# Substitutions in a nanobody modelled against a bacterial 4a-hydroxytetrahydrobiopterin dehydratase

Target sequence: MLISPDEINKSLSNYGWKYNNNKITKSYSFNAYINGIDFVNRIAELAEKNNHHPDIYIGWCNVDISITSNDMGGVTTNCVNLGMGIDNIFEQIEQK

Starting nanobody: DVQLVESGGGLVQPGGSLRLSCAASGFSISRYIVGWFRQAPGKEREFIGAIMGVLNILYYADSEQGRFTISRDNSKNTLYLQMNSLRPEDTAVYYCAKIFYFPEDGQGPEDIAYWGQGTLVTVSS

This is the structural model for those sequences.
């Protein structure tokens, strides 16, 4: 089910997810580079289980996530579900 | 720490109603997927239904017959299960859960992040 940009902004913006260019995006910061890599590895496991893969950009102690559904042409409820799963992973990553 | 504390269980007669509560702490139910499961004696844990809080989308197990309603109160960080027309086969321990992943094509969630301790519901004369 596709979700409108207005509903995305209303429901998700306070949690750090932004709507841009038919995608939802969020940036995550880490105290150590390796914590970001651990985060990415756990996301990869989730993505494989769901057969739904985000775009992931790995910077210095920073990871940028971008999610959309190419098959549906936009942001779906599955995209939001994946985003919340990624937030759960981040909350489980021990830093410092 | 994440905690889920179920309450409201007890003894109820067939045909009766009961409302279960799940008080959450350590996370916001308005953001995540939270739901209800039950486990009858000698059976596997069975999914009842869930709500994706951020979008306010309800999911019910395909086996649900419309007797149970899931709701929440975000100001109290509390999830509810309203159970009506109770039958002896509804006797079970009822669990609240924070759900890590919910496949939309599946029979319910595959991964549970946190479980509550459960509340016993007994439906008997």
């Amino acid at each position: 089910m596709l979700i409108s940009p207005d509903e995305i902004n209303k429901s998700l913006s306070n949690y750090g997810w932004k709507y841009n260019n038919n995608k939802i995006t969020k940036s995550y910061s880490f105290n150590a580079y390796i914590n970001g890599i651990d985060f990415v590895n756990r996301i990869a496991e989730l993505a494989e289980k769901n057969n739904h893969h985000p775009d992931i950009y790995i910077g210095w102690c920073n990871v940028d996530i971008s999610i959309t559904s190419n098959d549906m042409g936009g942001v779906t409820t599955n995209c939001v579900n994946l985003g919340m799963g990624i937030d759960n992973i981040f909350e489980q990553i021990e830093q410092k | 720490d994440v905690q889920l504390v179920e309450s409201g269980g007890g003894l109820v007669q067939p045909g009766g109603s009961l409302r279960l509560s799940c008080a959450a702490s350590g996370f916001s139910i308005s953001r995540y997927i939270v739901g209800w499961f039950r486990q009858a004696p000698g059976k596997e844990r069975e999914f009842i239904g869930a709500i994706m809080g951020v979008l306010n989308i309800l999911y019910y197990a395909d086996s649900e017959q419309g007797r149970f309603t899931i709701s929440r109160d975000n100001s109290k960080n509390t999830l509810y299960l309203q159970m009506n027309s109770l039958r002896p086969e509804d006797t079970a321990v009822y669990y609240c859960a924070k759900i890590f992943y919910f496949p939309e094509d599946g029979q319910g969630p595959e991964d549970i992040a946190y479980w509550g301790q459960g509340t016993l519901v007994t439906v008997s004369s």

The site on the dehydratase is mostly helical. In the starting binder, CDR1 Arg31 forms a salt bridge with target Asp87, and CDR2 Val54 rests against target Ser11, Leu12, Tyr15 and Met84. CDR3 places aromatic rings on target Leu46 and Ile89, while its Lys98 and Asp111 pair with target Glu91 and Lys49, respectively.

All structures and effects on binding are computed predictions, not measurements. Each trial modifies the best binder so far, called the template. Numbering is sequential along each chain and follows no antibody scheme.

## 1. Positions 33, 98, 101 and 104

The binder carrying p.Ile33Leu, p.Lys98Ile, p.Tyr101Trp and p.Glu104Leu is predicted to underperform the template. No reliable pose emerges. Aliphatic side chains cannot reproduce the bonds from binder Lys98 to target Asn88 and Glu91, or from binder Glu104 to target Thr77, which may contribute.

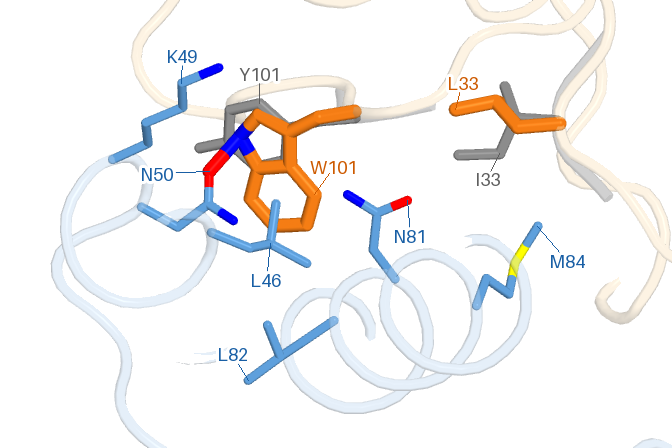
Substitutions p.Tyr101Trp and p.Ile33Leu, with old side chains gray, new ones orange and target residues, including Leu46, Asn50 and Asn81, blue. Throughout, dashed lines are the polar contacts of just the one model drawn; a bond that most other predictions lack is treated as absent in the text.

## 2. Positions 32, 55, 100 and 102

In the modelled complex, the variant with p.Tyr32Phe, p.Leu55Phe, p.Phe100Asn and p.Phe102Tyr binds about as favorably as the template, which is retained. The pose shifts, and binder Phe55 reaches target Ile3, Glu7, Ser11 and Thr77. Binder residue 32 loses its hydrogen bond to target Glu91, while residue 100 trades packing around target Ile89 for a hydrogen bond to target Asn50. Gains and losses may cancel.

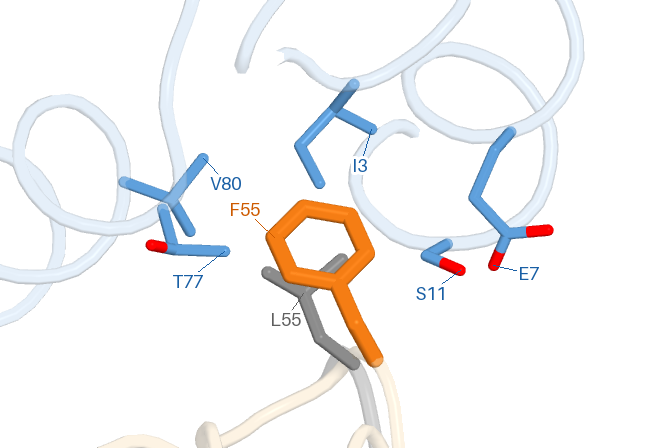
Substitution p.Leu55Phe beside target Ile3, Glu7, Ser11, Thr77 and Val80.

## 3. Position 101

Introducing p.Tyr101Pro lowers the binder's predicted affinity. The CDR3 tyrosine lies against target Leu46 and Asn50, whereas the variant cannot be placed with confidence. Proline removes the aromatic surface and restricts the backbone, and either effect could be responsible.

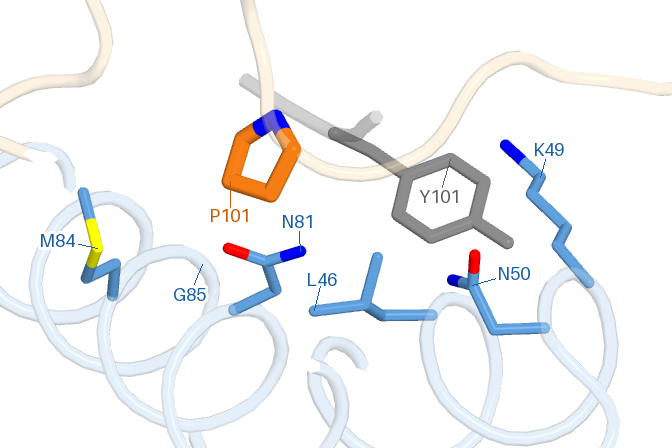
Substitution p.Tyr101Pro near target Leu46, Lys49 and Asn50.

## 4. Positions 31, 98, 100 and 104

Carrying p.Arg31Gly, p.Lys98Gln, p.Phe100Val and p.Glu104Arg, the binder is expected to attach less firmly. Its pose is uncertain. The set removes the positive charges that pair with target Asp87 and Glu91 and shrinks the side chain covering target Ile89, but these possible causes cannot be separated.

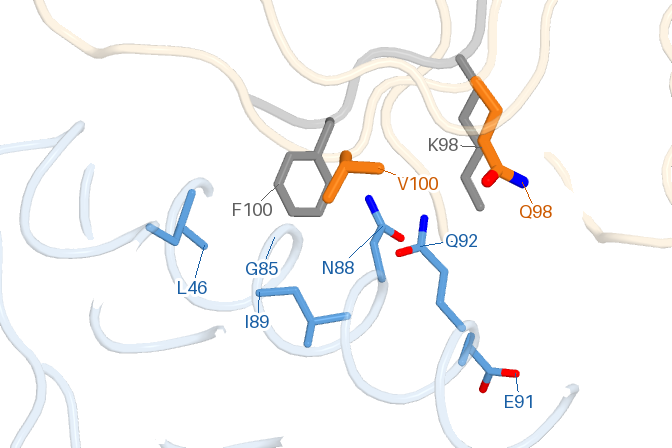
Substitutions p.Phe100Val and p.Lys98Gln near target Asn88, Ile89 and Glu91.

## 5. Position 106

Swapped into the template, p.Gly106Arg boosts predicted binding and is carried forward. Neither residue contacts the target steadily, so direct contacts do not explain the gain. Replacing a flexible glycine may change the shapes that CDR3 prefers.

The pose shifts: binder Tyr32 meets target Met84, and binder Ile33 gains packing against target Thr77 and a backbone hydrogen bond to target Asn81. Binder Arg31 leaves the like-charged target Lys26 and switches its salt bridge from target Asp87 to Glu91.

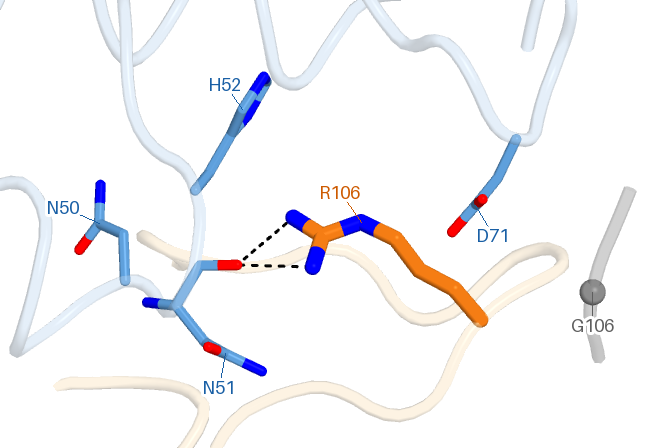
Substitution p.Gly106Arg with target Asn50, Asn51, His52 and Asp71, the old binder overlaid on the new pose.

## 6. Position 52

With p.Met52Tyr, the binder falls far short of the template in predicted binding. The CDR2 methionine leans on target Thr77, and the variant has no dependable pose. A rigid, bulky ring may not fit where a flexible chain does.

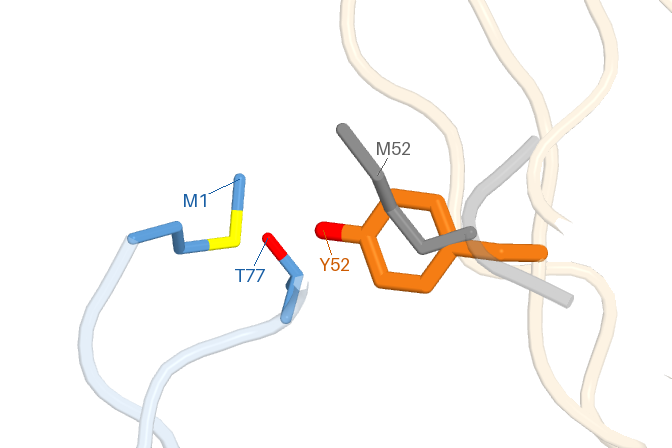
Substitution p.Met52Tyr with target Met1 and Thr77, the variant overlaid on the template's pose.

## 7. Positions 31, 33, 59 and 109

Modelled with the target, the variant with p.Arg31Met, p.Ile33Tyr, p.Tyr59Ile and p.Pro109His binds far less favorably. Its placement is unresolved. Methionine cannot keep the salt bridge from binder Arg31 to target Glu91, and tyrosine at 33 might crowd target Thr77 and Asn81. The other substitutions alter residues that touch target Met1 and Asn50, so no single cause is established.

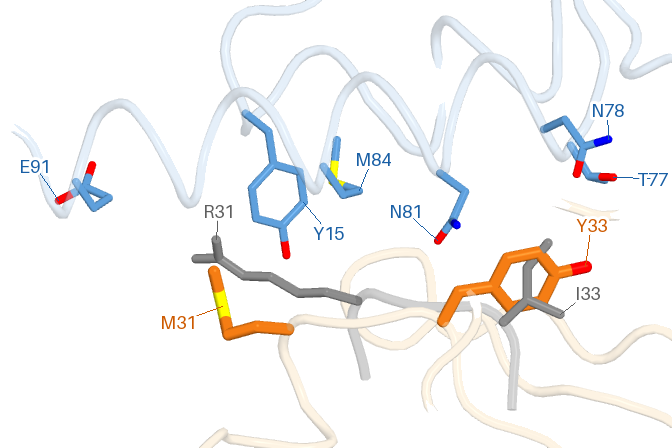
Substitutions p.Ile33Tyr and p.Arg31Met near target Tyr15, Thr77, Asn81 and Glu91.

## 8. Position 100

Introducing p.Phe100Leu reduces computed affinity. The template's phenylalanine sits against target Lys49 and Asn50, whereas leucine meets target Leu46 in a shifted pose. Binder Arg31 regains its salt bridge with target Asp87, but binder Ile33 leaves target Thr77. The new contacts apparently fail to repay those lost.

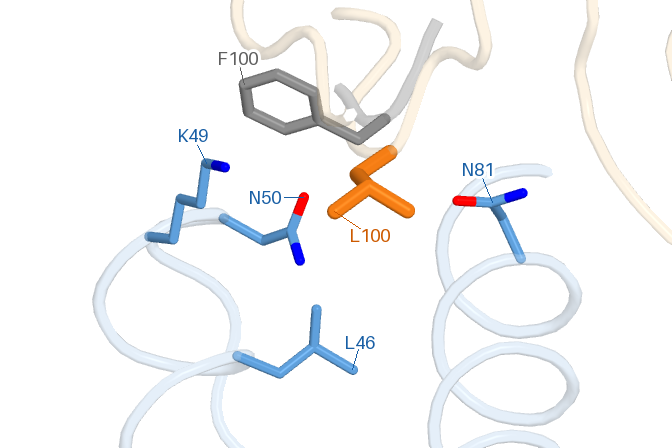
Substitution p.Phe100Leu beside target Leu46, Lys49, Asn50 and Asn81.

## 9. Position 55

Carrying p.Leu55Trp, the binder is predicted to attach far less firmly. The CDR2 leucine occupies a largely nonpolar patch formed by target Ile3, Thr77 and Val80. Tryptophan may be too large for it, although no trustworthy pose is available to confirm this.

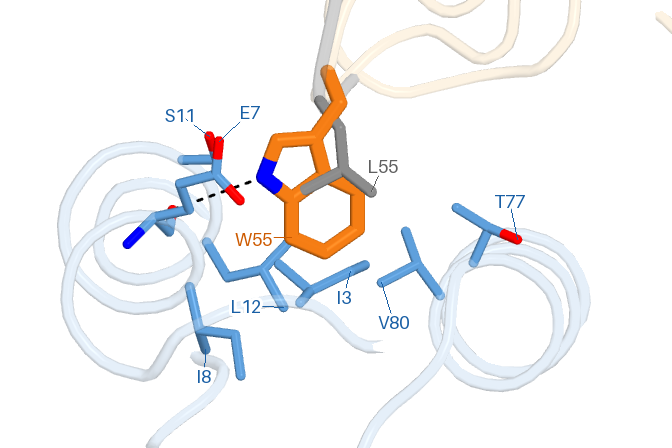
Substitution p.Leu55Trp near target Ile3, Thr77 and Val80.

## 10. Position 100

Placed in the template, p.Phe100His severely impairs predicted binding. Phenylalanine contacts target Lys49 and Asn50, while the variant finds no convincing pose. The smaller, more polar histidine ring may be a poorer partner for the hydrocarbon stretch of that lysine.

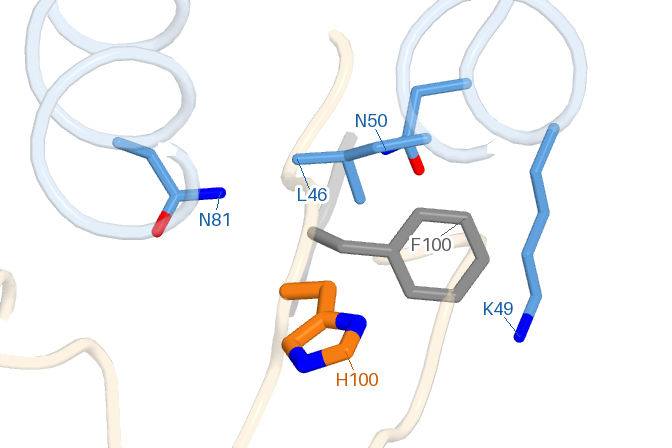
Substitution p.Phe100His beside target Leu46, Lys49, Asn50 and Asn81.

## 11. Positions 55, 101, 102 and 106

The binder with p.Leu55Ile, p.Tyr101Asn, p.Phe102Asp and p.Arg106Ser is predicted to underperform the template by a wide margin. Its pose is undetermined. The set reshapes the side chain on target Ile3 and Val80, strips aromatic rings from CDR3 and removes the previously favorable arginine. These CDR3 side chains make little direct contact in the template, so any effect they have may act through loop shape.

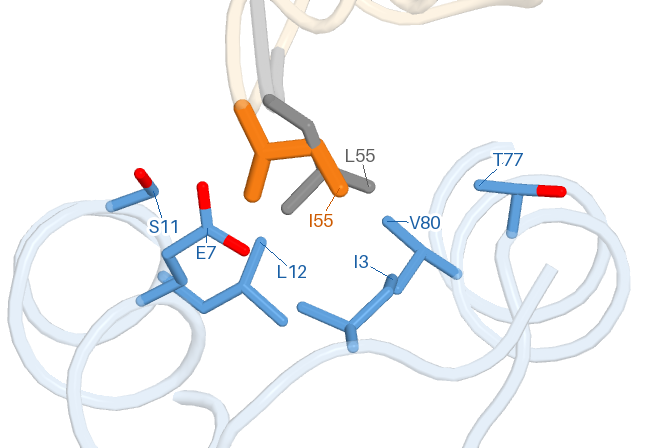
Substitution p.Leu55Ile near target Ile3, Thr77 and Val80.

## 12. Position 114

In the computed complex, the p.Tyr114Val variant binds about as favorably as the template and is not adopted. The tyrosine, at the end of CDR3, touches and hydrogen-bonds to target Lys49, whereas valine makes no lasting contact. That interaction therefore seems dispensable.

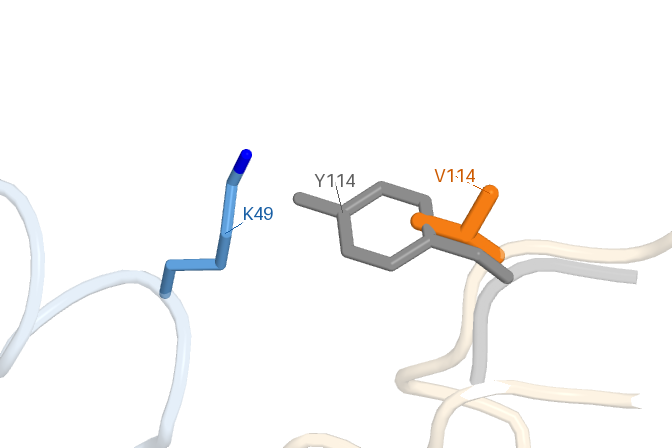
Substitution p.Tyr114Val beside target Lys49.

## 13. Positions 32, 33, 106 and 109

Introducing p.Tyr32Asn, p.Ile33Gln, p.Arg106Asn and p.Pro109Tyr sharply lowers predicted affinity. No reliable pose remains. In the template, binder Tyr32 covers target Met84 and Gly85, and binder Ile33 meets target Thr77 and Asn81. Polar amides may replace this packing poorly, though the CDR3 substitutions could also matter.

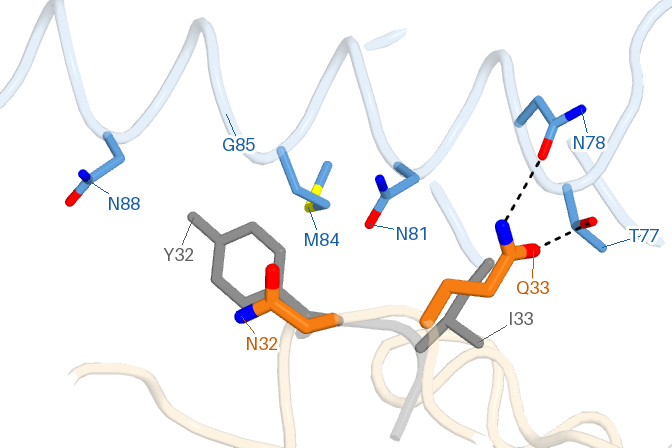
Substitutions p.Ile33Gln and p.Tyr32Asn near target Thr77, Asn81, Met84 and Gly85.

## 14. Position 55

With p.Leu55Phe alone, the binder is expected to hold the target less firmly. The ring keeps leucine's contacts with target Ile3 and Val80, adds target Glu7, Ser11 and Leu12, and loses target Thr77. Together with the tryptophan result, this suggests that a compact aliphatic chain fits better than a ring, despite the ring's wider reach.

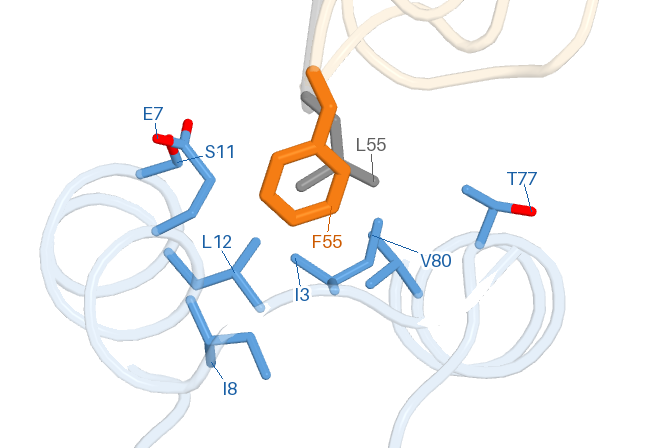
Substitution p.Leu55Phe among target Ile3, Glu7, Ser11, Leu12 and Val80.

## 15. Position 31

Swapped into the template, p.Arg31Thr greatly weakens modelled binding. Arginine lies against target Tyr15 and forms a salt bridge with target Glu91, while threonine only grazes target Tyr15, Asn81 and Met84. The short, neutral side chain probably lacks both the reach and the charge this position needs.

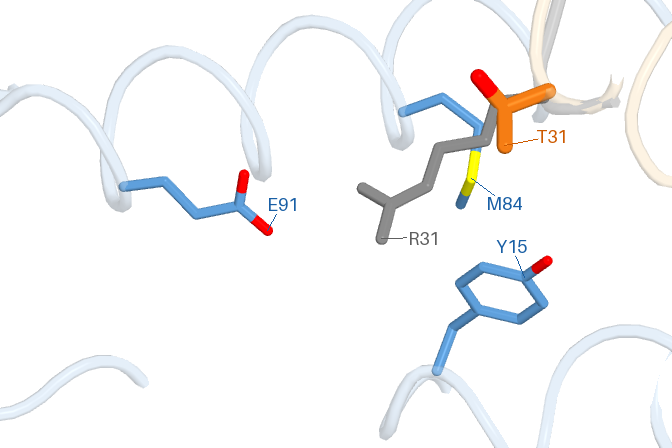
Substitution p.Arg31Thr beside target Tyr15, Met84 and Glu91.

## 16. Position 105

The binder carrying p.Asp105Arg is predicted to perform far below the template. The CDR3 aspartate only brushes target Asp71, and the variant cannot be placed reliably, so the contacts do not explain the loss. Offering an opposite charge to a nearby acid is evidently no guarantee of a gain.

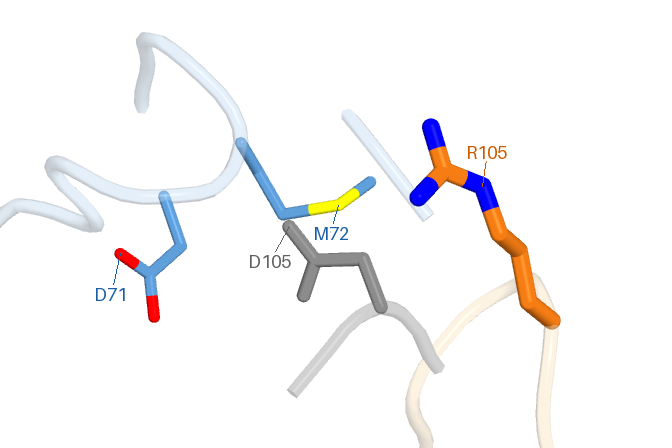
Substitution p.Asp105Arg with target Asp71 and Met72, the variant overlaid on the template's pose.

## 17. Positions 52, 100, 103 and 107

In the modelled complex, the variant with p.Met52Leu, p.Phe100Leu, p.Pro103Asn and p.Gln107Asn binds far more favorably and becomes the template. In a shifted pose, binder Leu100 nestles against target Leu46, Gly85, Asn88 and Ile89, a largely nonpolar surface suited to leucine, and makes a backbone hydrogen bond to that asparagine. Binder Asn103 hydrogen-bonds to target Asn50, whereas the proline it replaces has no stable contact.

Binder Leu52 only skims target Thr77 and nearby residues, binder residue 107 still lacks a steady partner, and binder Arg31 returns from target Glu91 to Asp87. Because p.Phe100Leu alone is unfavorable in trial 8, the gain appears to require at least one of its companions.

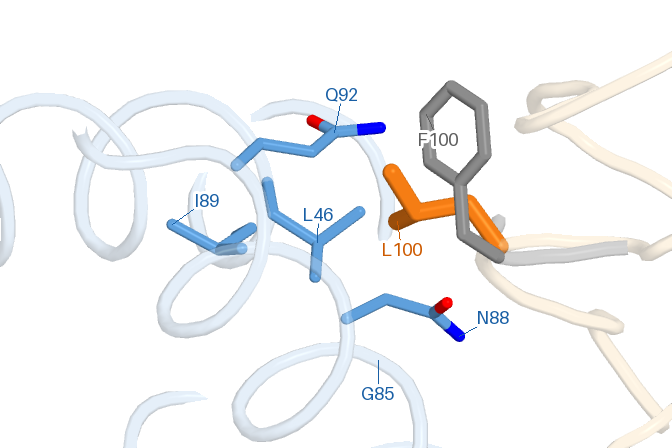
Substitution p.Phe100Leu with target Leu46, Gly85, Asn88 and Ile89, the old binder overlaid on the new pose.

## 18. Position 33

Introducing p.Ile33Val raises predicted affinity, and the substitution is kept. Both side chains touch target Asn81 only lightly. Elsewhere, binder Tyr32 gains contact with target Met84 as binder Val54 loses it, and binder Glu104 adds a backbone hydrogen bond to target Asn78. The smaller residue may let the surrounding loops settle more favorably.

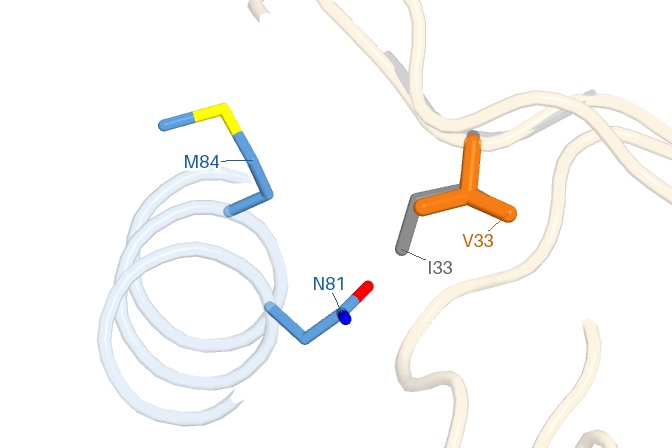
Substitution p.Ile33Val beside target Asn81 and Met84.

## 19. Positions 54, 100, 101 and 106

Carrying p.Val54Tyr, p.Leu100Asn, p.Tyr101Met and p.Arg106Ser, the binder is expected to attach far less firmly. Binder Tyr54 gains a hydrogen bond to target Asp87, which loses its salt bridge with binder Arg31. In CDR3, Asn100 disengages, Met101 lacks tyrosine's contacts with target Leu46, Asn81 and Leu82, and Ser106 loses the hydrogen bond that arginine now makes to the backbone of target Lys49. Lost nonpolar packing is a plausible cause, though it is not isolated.

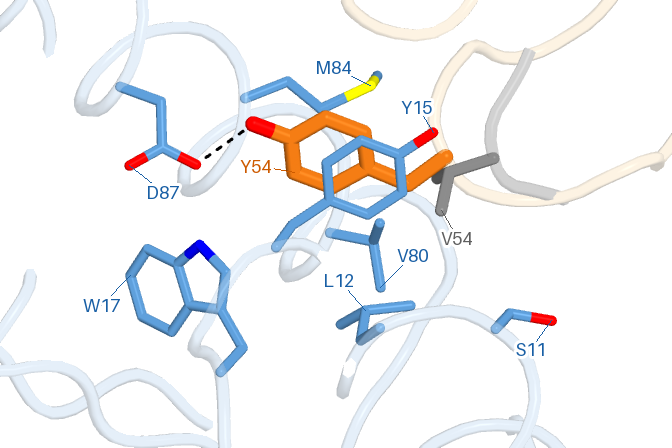
Substitution p.Val54Tyr among target Leu12, Tyr15, Val80, Met84 and Asp87.

## The resulting design and the target's preferences

The best design is that of trial 18, with predicted binding far better than the start and a confidently modelled interface. It carries p.Ile33Val, p.Met52Leu, p.Phe100Leu, p.Pro103Asn, p.Gly106Arg and p.Gln107Asn.

Final sequence: DVQLVESGGGLVQPGGSLRLSCAASGFSISRYVVGWFRQAPGKEREFIGAILGVLNILYYADSEQGRFTISRDNSKNTLYLQMNSLRPEDTAVYYCAKILYFNEDRNGPEDIAYWGQGTLVTVSS

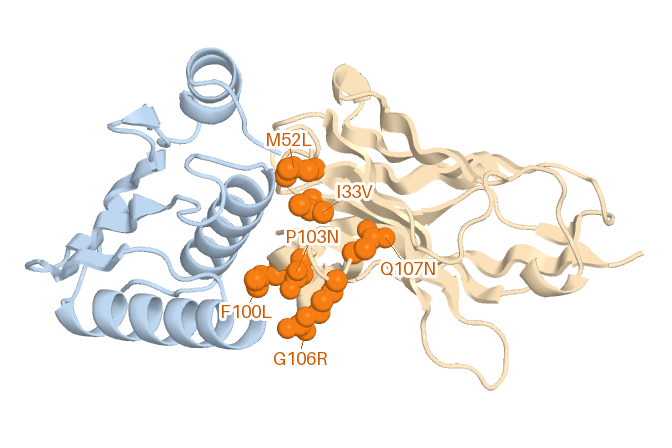
The whole final complex, with the target pale blue, the binder pale orange and side chains that differ from the start as orange spheres.

The predictions favor a hydrophobic center in CDR3, with binder Leu100 and Tyr101 covering target Leu46, Leu82, Gly85 and Ile89. Leucine at 100 is favored only as part of the set with binder Leu52, Asn103 and Asn107. Compact aliphatic residues suit binder positions 33, 52, 54 and 55, with those in CDR2 meeting target Leu12, Tyr15 and Val80.

Around this center, the favored design has complementary polar groups. Binder Arg31, Lys98 and Asp111 pair with target Asp87, Glu91 and Lys49, and binder Tyr32, Asn103 and Glu104 hydrogen-bond to target Glu91, Asn50 and Thr77, respectively. Single substitutions support arginine at binder positions 31 and 106, while most other polar assignments rest on modelled contacts and combined substitutions.

In the binder, the predictions argue against aromatic bulk at 52 or 55, a short neutral residue at 31, histidine at 100, proline at 101 and charge reversal at 105.